Antibody substitutions against the carbon storage regulator of Symmachiella

The surface this antibody Fv covers is made of β-strands and neighbouring loops, including the target's amino terminus, and it mixes hydrophobic side chains with charged ones. The target is the carbon storage regulator of Symmachiella, or possibly one domain of it.

Target sequence: MLVLTREVGQKVMFNGDIAATVSVIGRDFCDVNISHRDGRPISNVTLRIGMSRQELAHGVWGHLVRLTAQEKAHFAFEIPEGVTFAREA

Starting antibody: VH: EVQLLESGGGLVQPGGSLRLSCAASGFTVDDYSMSWVRQAPGKGLEWVSTIIANSNLTYDAESVKGRFTISRDNSKNTLYLQMNSLRAEDTAVYYCAKYDEVQIGDEIIPYLAPWGQGTLVTVSS VL: QSALTQPRSVSGSPGQSVTISCTGTRSYFENINNISWYQQHPGKAPKVIIYDVSRRPSGVPDRFSGSKSGNTASLTISGLQAEDEADYYCSALVNFKELFGGGTKVTVL

Predicted complex (target, then binder):
């Protein structure tokens, strides 16, 4: 399990090519843009406090654990065996 | 001071049911992920179930999936483990534990602290 | 069978060092840093002594140290004392699931 804090515009990378970028932080939700490394869009995923985890890509699941007063989101990730995971500022 | 106090253990026949409680003080049970961990007599620690902070997300060990249900009641600040279809191999001391969290940079590092004292469940005919 | 392999027991004399290994049976363990060590005295609840591979919670003596190399995490107890006689469990937190090692009994001679 990996739990990271992310702000709008910050991202994580899967398998070196798939980016999950925080696009909106709301009162009880976050929107996450899923794209290729080069920016080509794939999908958008909404994560909500109190709701089930959502698949982001390739069996990687994300869960919104907490939102802070400084508009930081705490994300927990489930990463299947064989998927590389890296964060970018 | 953060404290956890388990109760509800006892002797039960195979196929029976039991509900364990874990009364918490010093924190709000909804704010942290929490787990049940068991230890059969003379054996090692075995993870049983976890409920995730600020959610209804739960994860169960394969050995208890479909039979045990972790839950909490925020109004009583109490964690529960509902155990159904009990088997002899479920005999153990059951501990509740809280995930403590330490932020280091952009990571939230979890570990189990504190643990309760445990409550004994004995499943035998 | 445990996903994490520990020796059944280790022993040392007072003042010596002992090291407990914790080896993952799958290659993914090389990439996991949510590694903790728990001490358990007889009849007592476990207590965390190391988290995040090598960090000590407040109140844990600095004679306890942790490390990880490749597929093996290690707990070292230097300056062994009588009260260090206990069972020690490594654990890995993988996708919200705790994987405990089988435990190691430390005996102080």

Nothing here is measured: the structures are predictions, and each effect comes from comparing modelled interfaces. H: and L: mark the antibody's heavy and light chains, each numbered sequentially, and residues without a prefix belong to the target. Each design is built on and compared with the baseline, the best design so far.

1. Problem: In CDR-H2, H:N54 hydrogen-bonds to the backbone of G50 and V65. L:R26 grazes E81, and L:L93 rests on M1. What do H:N54Y, L:R26H and L:L93Y do together? Solution: The design underperforms badly in silico, with no reliable binding pose. The tyrosines may crowd sites that suit smaller residues, but no single substitution can be blamed.

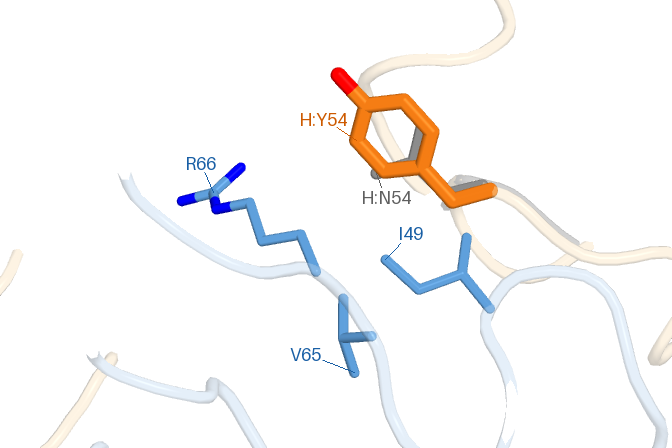
H:N54Y near I49, V65 and R66, with the old side chain gray, the new one orange and target residues blue. These views use one predicted model apiece and draw its polar contacts as dashes; the text goes by what most predictions agree on, which may be fewer bonds.

2. Problem: In CDR-H3, H:E107 lies against R87 and forms a salt bridge with it. How does H:E107W fare? Solution: Computed binding is about unchanged, so the baseline stays. Tryptophan contacts L2, L4, F85 and R87, and this wider packing may only just offset the lost salt bridge and the cost of fitting a large ring.

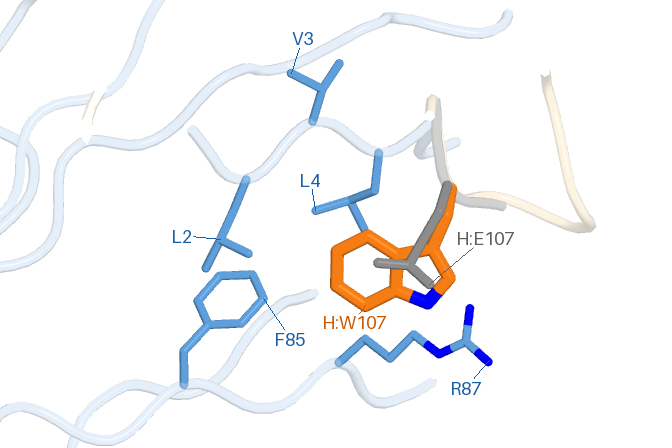
H:E107W with L2, V3, L4, F85 and R87.

3. Problem: What if the same glutamate, paired with R87, is replaced through H:E107M? Solution: The design comes out ahead in the prediction and becomes the baseline. Methionine lies against L2 and R87, and neighbouring H:I108 gains contact with L4. A hydrophobic side chain smaller than tryptophan probably fits well between the leucine and the arginine's nonpolar stem.

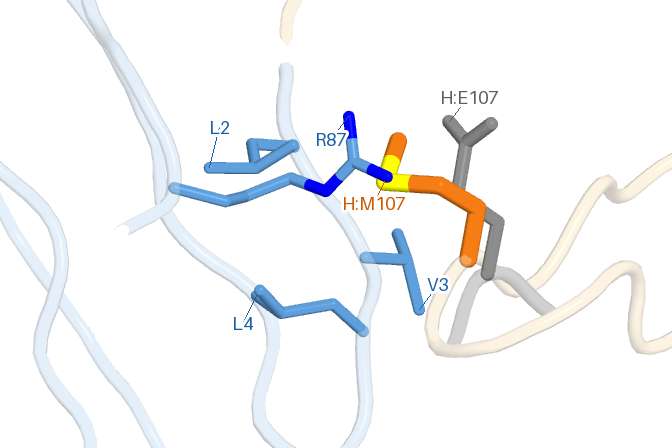
H:E107M with L2, V3, L4 and R87.

4. Problem: H:N54 bonds to the backbone of G50 and V65, H:Q103 hydrogen-bonds to T5, and L:Y28 touches E81. What follows from H:N54Y, H:Q103L and L:Y28R? Solution: The predicted loss is large, and the model cannot place the antibody with confidence. H:N54Y is a suspect again, although leucine also removes a polar side chain beside T5.

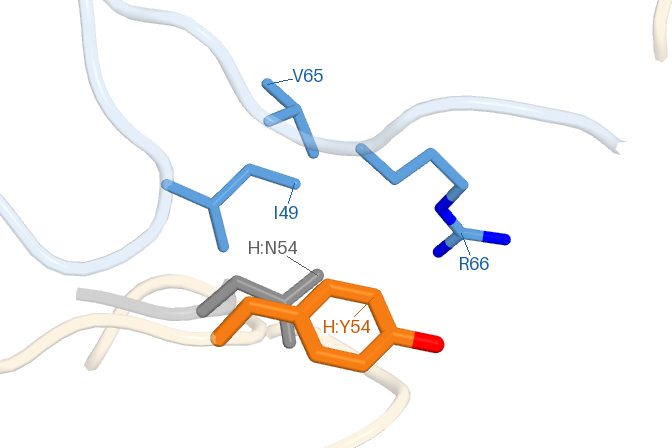
H:N54Y beside I49, V65 and R66.

5. Problem: Alongside the backbone bonds of H:N54, this baseline has salt bridges from H:E101 to R66 and from L:R26 to E81. What is the effect of H:N54F, H:E101P and L:R26S? Solution: Computed binding goes down sharply, leaving no dependable pose. An aromatic ring at H:54 is again involved, but the lost charge pairs, or proline distorting CDR-H3, could equally be responsible.

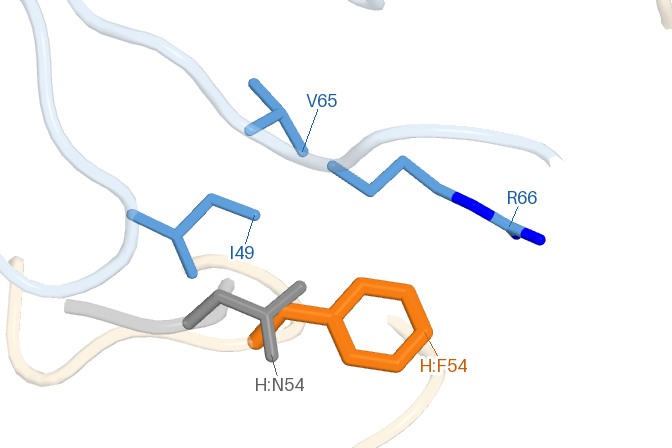
H:N54F beside I49, V65 and R66.

6. Problem: H:A53 sits at the edge of contact with H63, V65 and R66, and H:E101 pairs with R66. H:D106 bonds backbone to backbone with T5 and forms salt bridges with R6 and R87. How do H:A53Y, H:E101Y and H:D106I perform? Solution: This design falls far behind in the prediction, with no trustworthy complex. Removing acidic partners from an arginine-rich surface is a plausible cause, as is crowding at H:53.

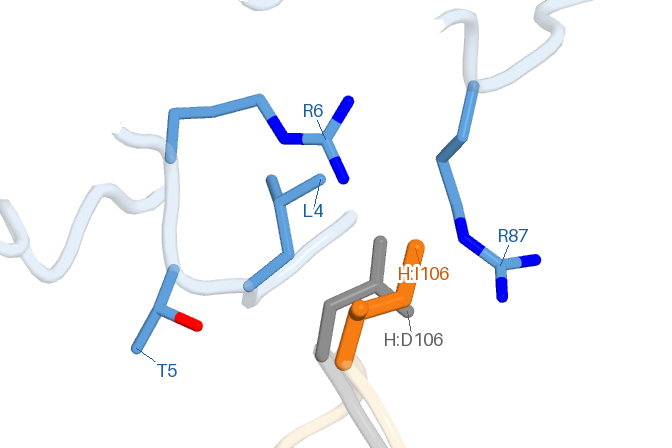
H:D106I, overlaid on the baseline pose, with L4, T5, R6 and R87.

7. Problem: H:Y59 touches and hydrogen-bonds to E78, H:M107 contacts L2 and R87, and L:F96 lies against M1, A76 and E78. What happens with H:Y59F, H:M107A and L:F96M? Solution: The predicted effect is strongly negative, and the pose becomes uncertain. A hydroxyl, a long hydrophobic side chain and an aromatic ring disappear at once, so their costs cannot be separated.

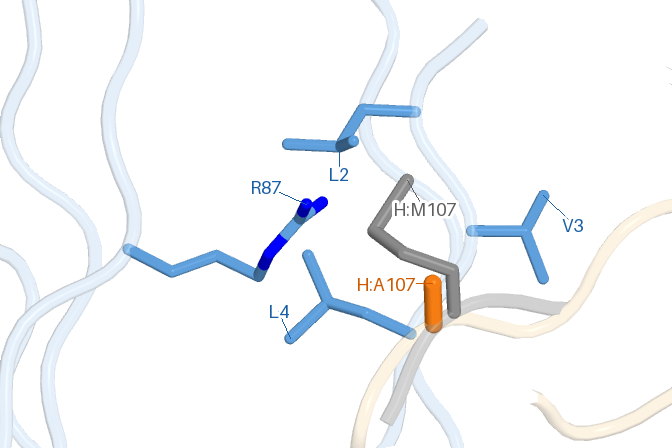
H:M107A with L2, V3, L4 and R87.

8. Problem: In CDR-H2, H:S55 only brushes G50 and M51. What does H:S55K do? Solution: It outperforms the baseline in silico and is carried forward. Lysine lies along G50 and hydrogen-bonds to the L64 backbone, while L:F96 gains contact with H63. Its length probably lets the amino group reach a carbonyl that serine cannot.

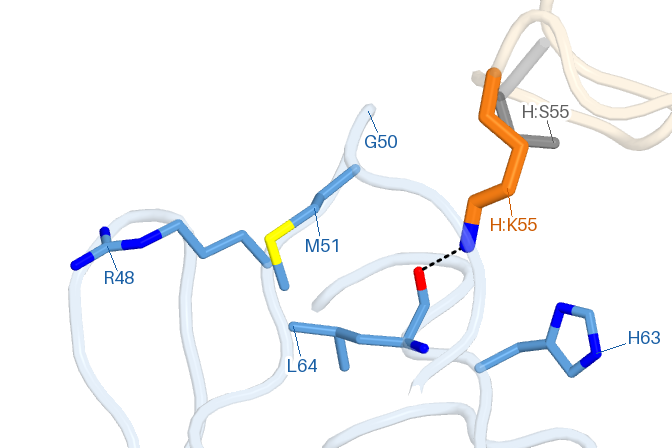
H:S55K among R48, G50, M51, H63 and L64.

9. Problem: In CDR-L1, L:N34 has only marginal contact with M1 in this baseline. How does L:N34Y compare? Solution: Computed binding goes up, making this the baseline. Tyrosine packs against M1 and V3 and hydrogen-bonds to the V3 backbone. In this design, the larger side chain may cover a hydrophobic patch that asparagine leaves open.

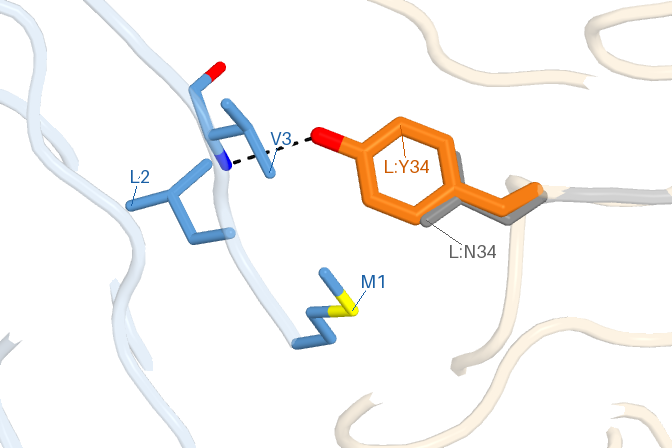
L:N34Y with M1, L2 and V3.

10. Problem: H:P110, L:I32 and L:K97 have no consistent contact with the target. What comes of H:P110L, L:I32N and L:K97H? Solution: There is a predicted gain, and all three are kept. H:L110 just reaches M1 and V3, while the other two remain out of contact. H:K55 trades a bond to the M51 backbone for one to the I49 backbone and gains contact with H63. H:Q103 bonds to T5, and L:R26 and L:Y28 let go of E81. The loops may be settling differently, but the contacts give no clear explanation and no one substitution earns the credit.

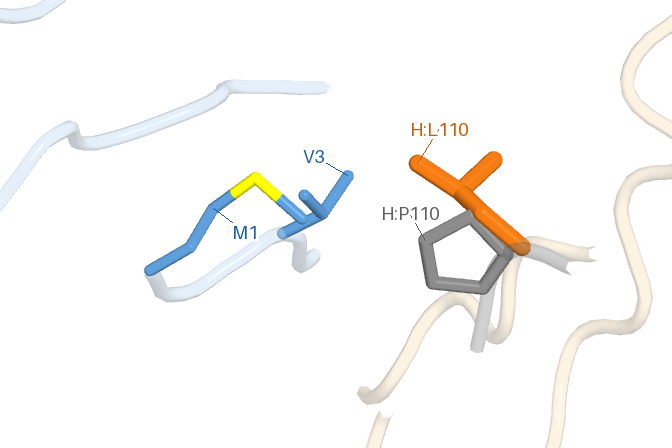
H:P110L near M1 and V3.

11. Problem: In CDR-L1, L:N31 rests against F85. What is the effect of L:N31L? Solution: The prediction is essentially level, and asparagine stays. Leucine makes no lasting target contact despite its hydrophobicity, which suggests that touching F85 from here contributes little.

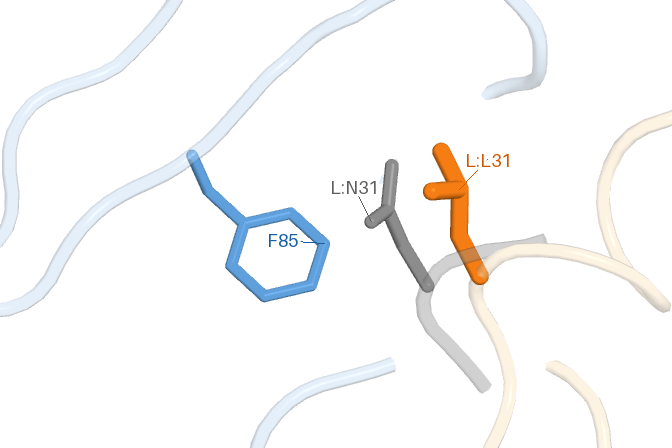
L:N31L near F85.

12. Problem: L:Y34 covers M1 and V3 and bonds to the V3 backbone. What happens when L:Y34F removes its hydroxyl? Solution: Computed binding barely moves, and the baseline keeps tyrosine. Phenylalanine preserves the packing without the hydrogen bond, so that bond appears dispensable.

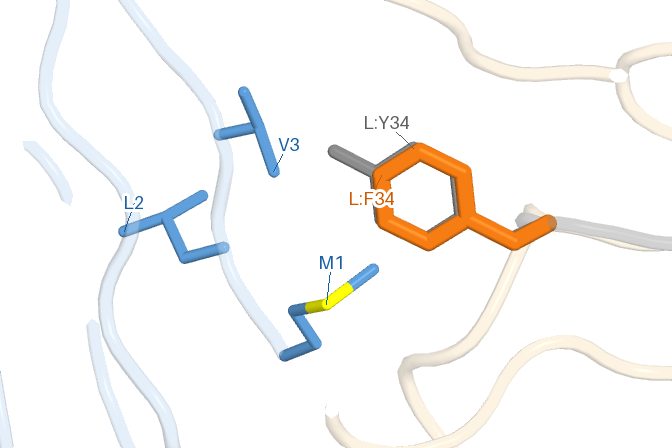
L:Y34F with M1, L2 and V3.

13. Problem: In CDR-L3, L:N95 contacts E78 and hydrogen-bonds to the I79 backbone. How does L:N95F fare? Solution: The predicted loss is large. Phenylalanine touches M1, R53, H63, A76, F77 and E78, but the I79 bond is gone. CDR-H3 gains contacts with T5 and H:L57 meets S52, while H:K55 loses its hold on I49, M51 and H63. The ring probably shifts the interface as well as removing a useful polar contact, so broader packing brings no benefit.

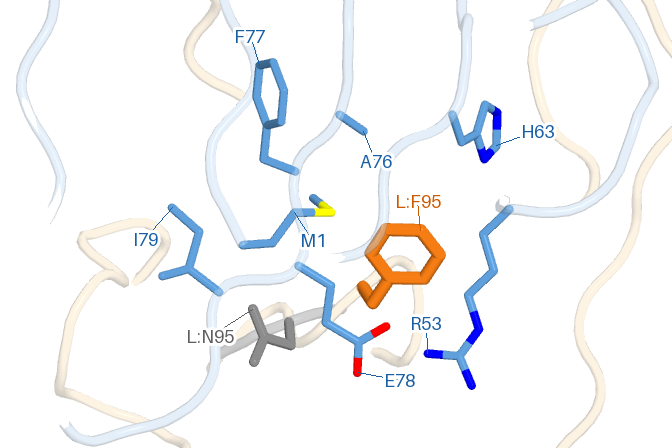
L:N95F among M1, R53, H63, A76, F77, E78 and I79.

14. Problem: What does L:Y34N do, restoring the starting residue where tyrosine contacts M1 and V3? Solution: The predicted effect is about neutral, and tyrosine is retained. Asparagine hardly reaches M1, so the ring's advantage in design 9 seems to depend on its surroundings. H:L110, now near the same patch, might compensate, but the contacts do not establish that.

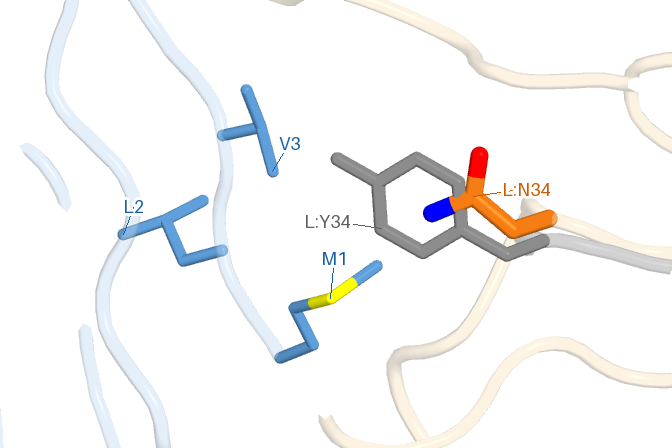
L:Y34N with M1, L2 and V3.

15. Problem: H:K55 bonds to the backbone of I49 and L64 and touches G50, M51 and H63. L:Y34 covers M1 and V3, and L:F96 contacts M1, H63, A76 and E78. What follows from H:K55S, L:Y34N and L:F96M? Solution: The design underperforms heavily in silico. Serine only skims M51, asparagine loses contact, and methionine keeps just M1, although H:N54 regains its backbone bond with G50. Since L:Y34N alone is neutral, the cost probably lies with the lysine, the phenylalanine or the combination.

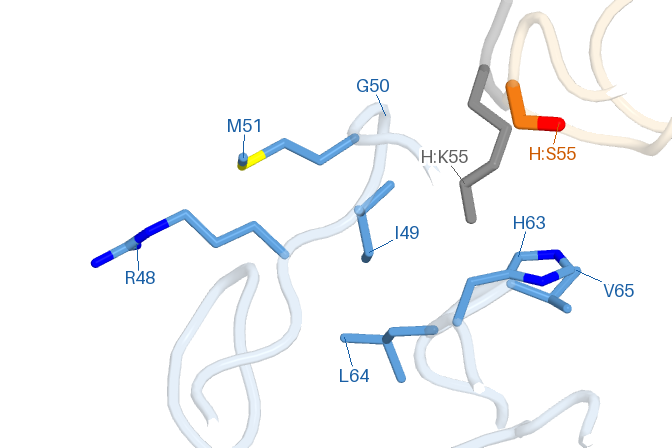
H:K55S among R48, I49, G50, M51, H63, L64 and V65.

16. Problem: H:D106 bonds to the T5 backbone and pairs with R6 and R87. What does H:D106S do on its own? Solution: Computed binding goes down steeply, and no convincing pose remains. Serine could still make a backbone bond, so the likely cause is the missing negative charge between the arginines. This also fits design 6, where isoleucine takes the position.

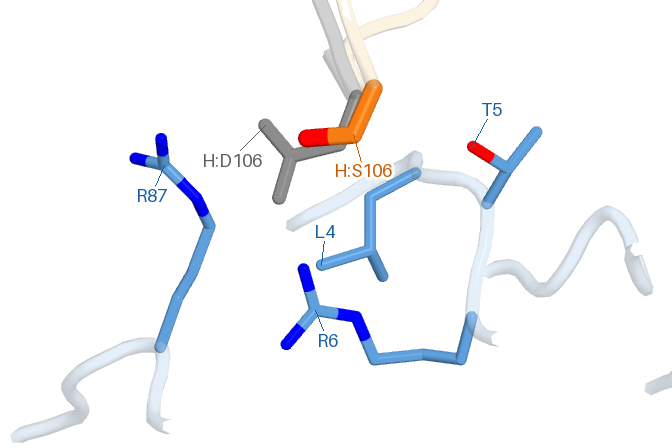
H:D106S, overlaid on the baseline pose, with L4, T5, R6 and R87.

17. Problem: In CDR-H2, H:L57 lies against R53. How does H:L57E compare? Solution: The two come out roughly even in the prediction, so leucine stays. Glutamate touches S52, R53 and H63, forming a salt bridge and a bond to the backbone of R53, and H:N54 regains its G50 bond. However, H:K55 swaps its bonds to I49 and L64 for bonds to M51 and H63. This rearrangement, or the cost of stripping water from a charge, may cancel the new pairing.

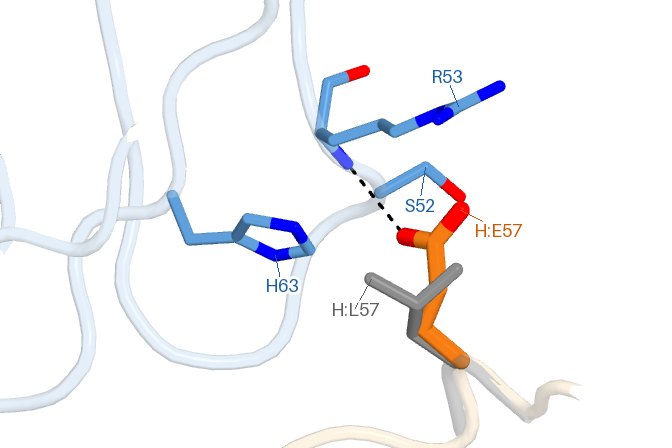
H:L57E with S52, R53 and H63.

18. Problem: H:M107 contacts L2 and R87. What is the effect of H:M107F? Solution: Computed binding holds about steady, and methionine is kept. Phenylalanine touches the same residues, suggesting that the site accepts either a flexible chain or a modest ring.

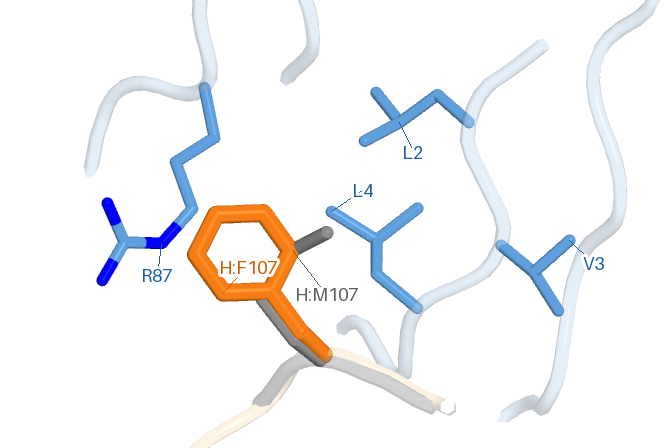
H:M107F with L2, V3, L4 and R87.

The best overall is design 10, which comes out far ahead of the starting antibody in the prediction and has a confidently modelled interface. It carries H:S55K, H:E107M, H:P110L, L:I32N, L:N34Y and L:K97H.

Final antibody: VH: EVQLLESGGGLVQPGGSLRLSCAASGFTVDDYSMSWVRQAPGKGLEWVSTIIANKNLTYDAESVKGRFTISRDNSKNTLYLQMNSLRAEDTAVYYCAKYDEVQIGDMIILYLAPWGQGTLVTVSS VL: QSALTQPRSVSGSPGQSVTISCTGTRSYFENNNYISWYQQHPGKAPKVIIYDVSRRPSGVPDRFSGSKSGNTASLTISGLQAEDEADYYCSALVNFHELFGGGTKVTVL

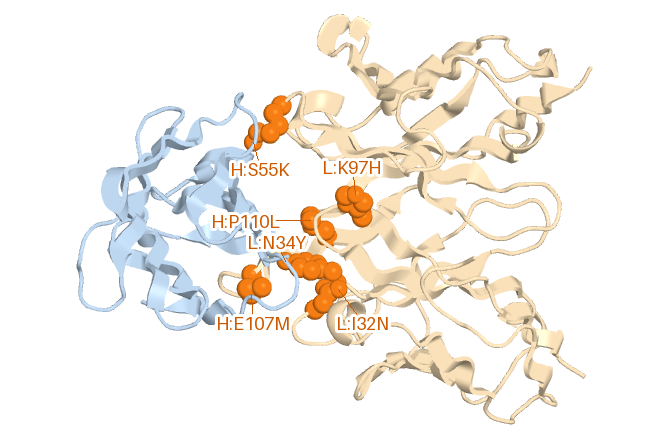
The whole final complex, with the target pale blue, the antibody pale orange and side chains that differ from the start as orange spheres.

The predictions favor a CDR-H3 that pairs its backbone with the target's first strand, through H:D106 at T5 and H:I108 at V3. They favor aspartate at H:106, facing R6 and R87, next to a medium-sized hydrophobic residue at H:107, methionine or phenylalanine, against L2. They also favor side chains that hydrogen-bond to exposed target backbone: a long lysine at H:55 for I49 and L64, and a compact asparagine at L:95 for I79.

H:N54 at V65, H:E101 at R66, H:Y59 at E78 and L:F96 over M1, H63 and A76 look worth preserving, although they are changed only in combinations. L:31, L:34 and H:57 tolerate the alternatives tried in the final background.

The predictions argue against removing the charge at H:106, against a bulky ring at L:95 and, less certainly, against one at H:54. Extra contacts alone are a poor guide on this target, especially when they displace an existing hydrogen bond or salt bridge.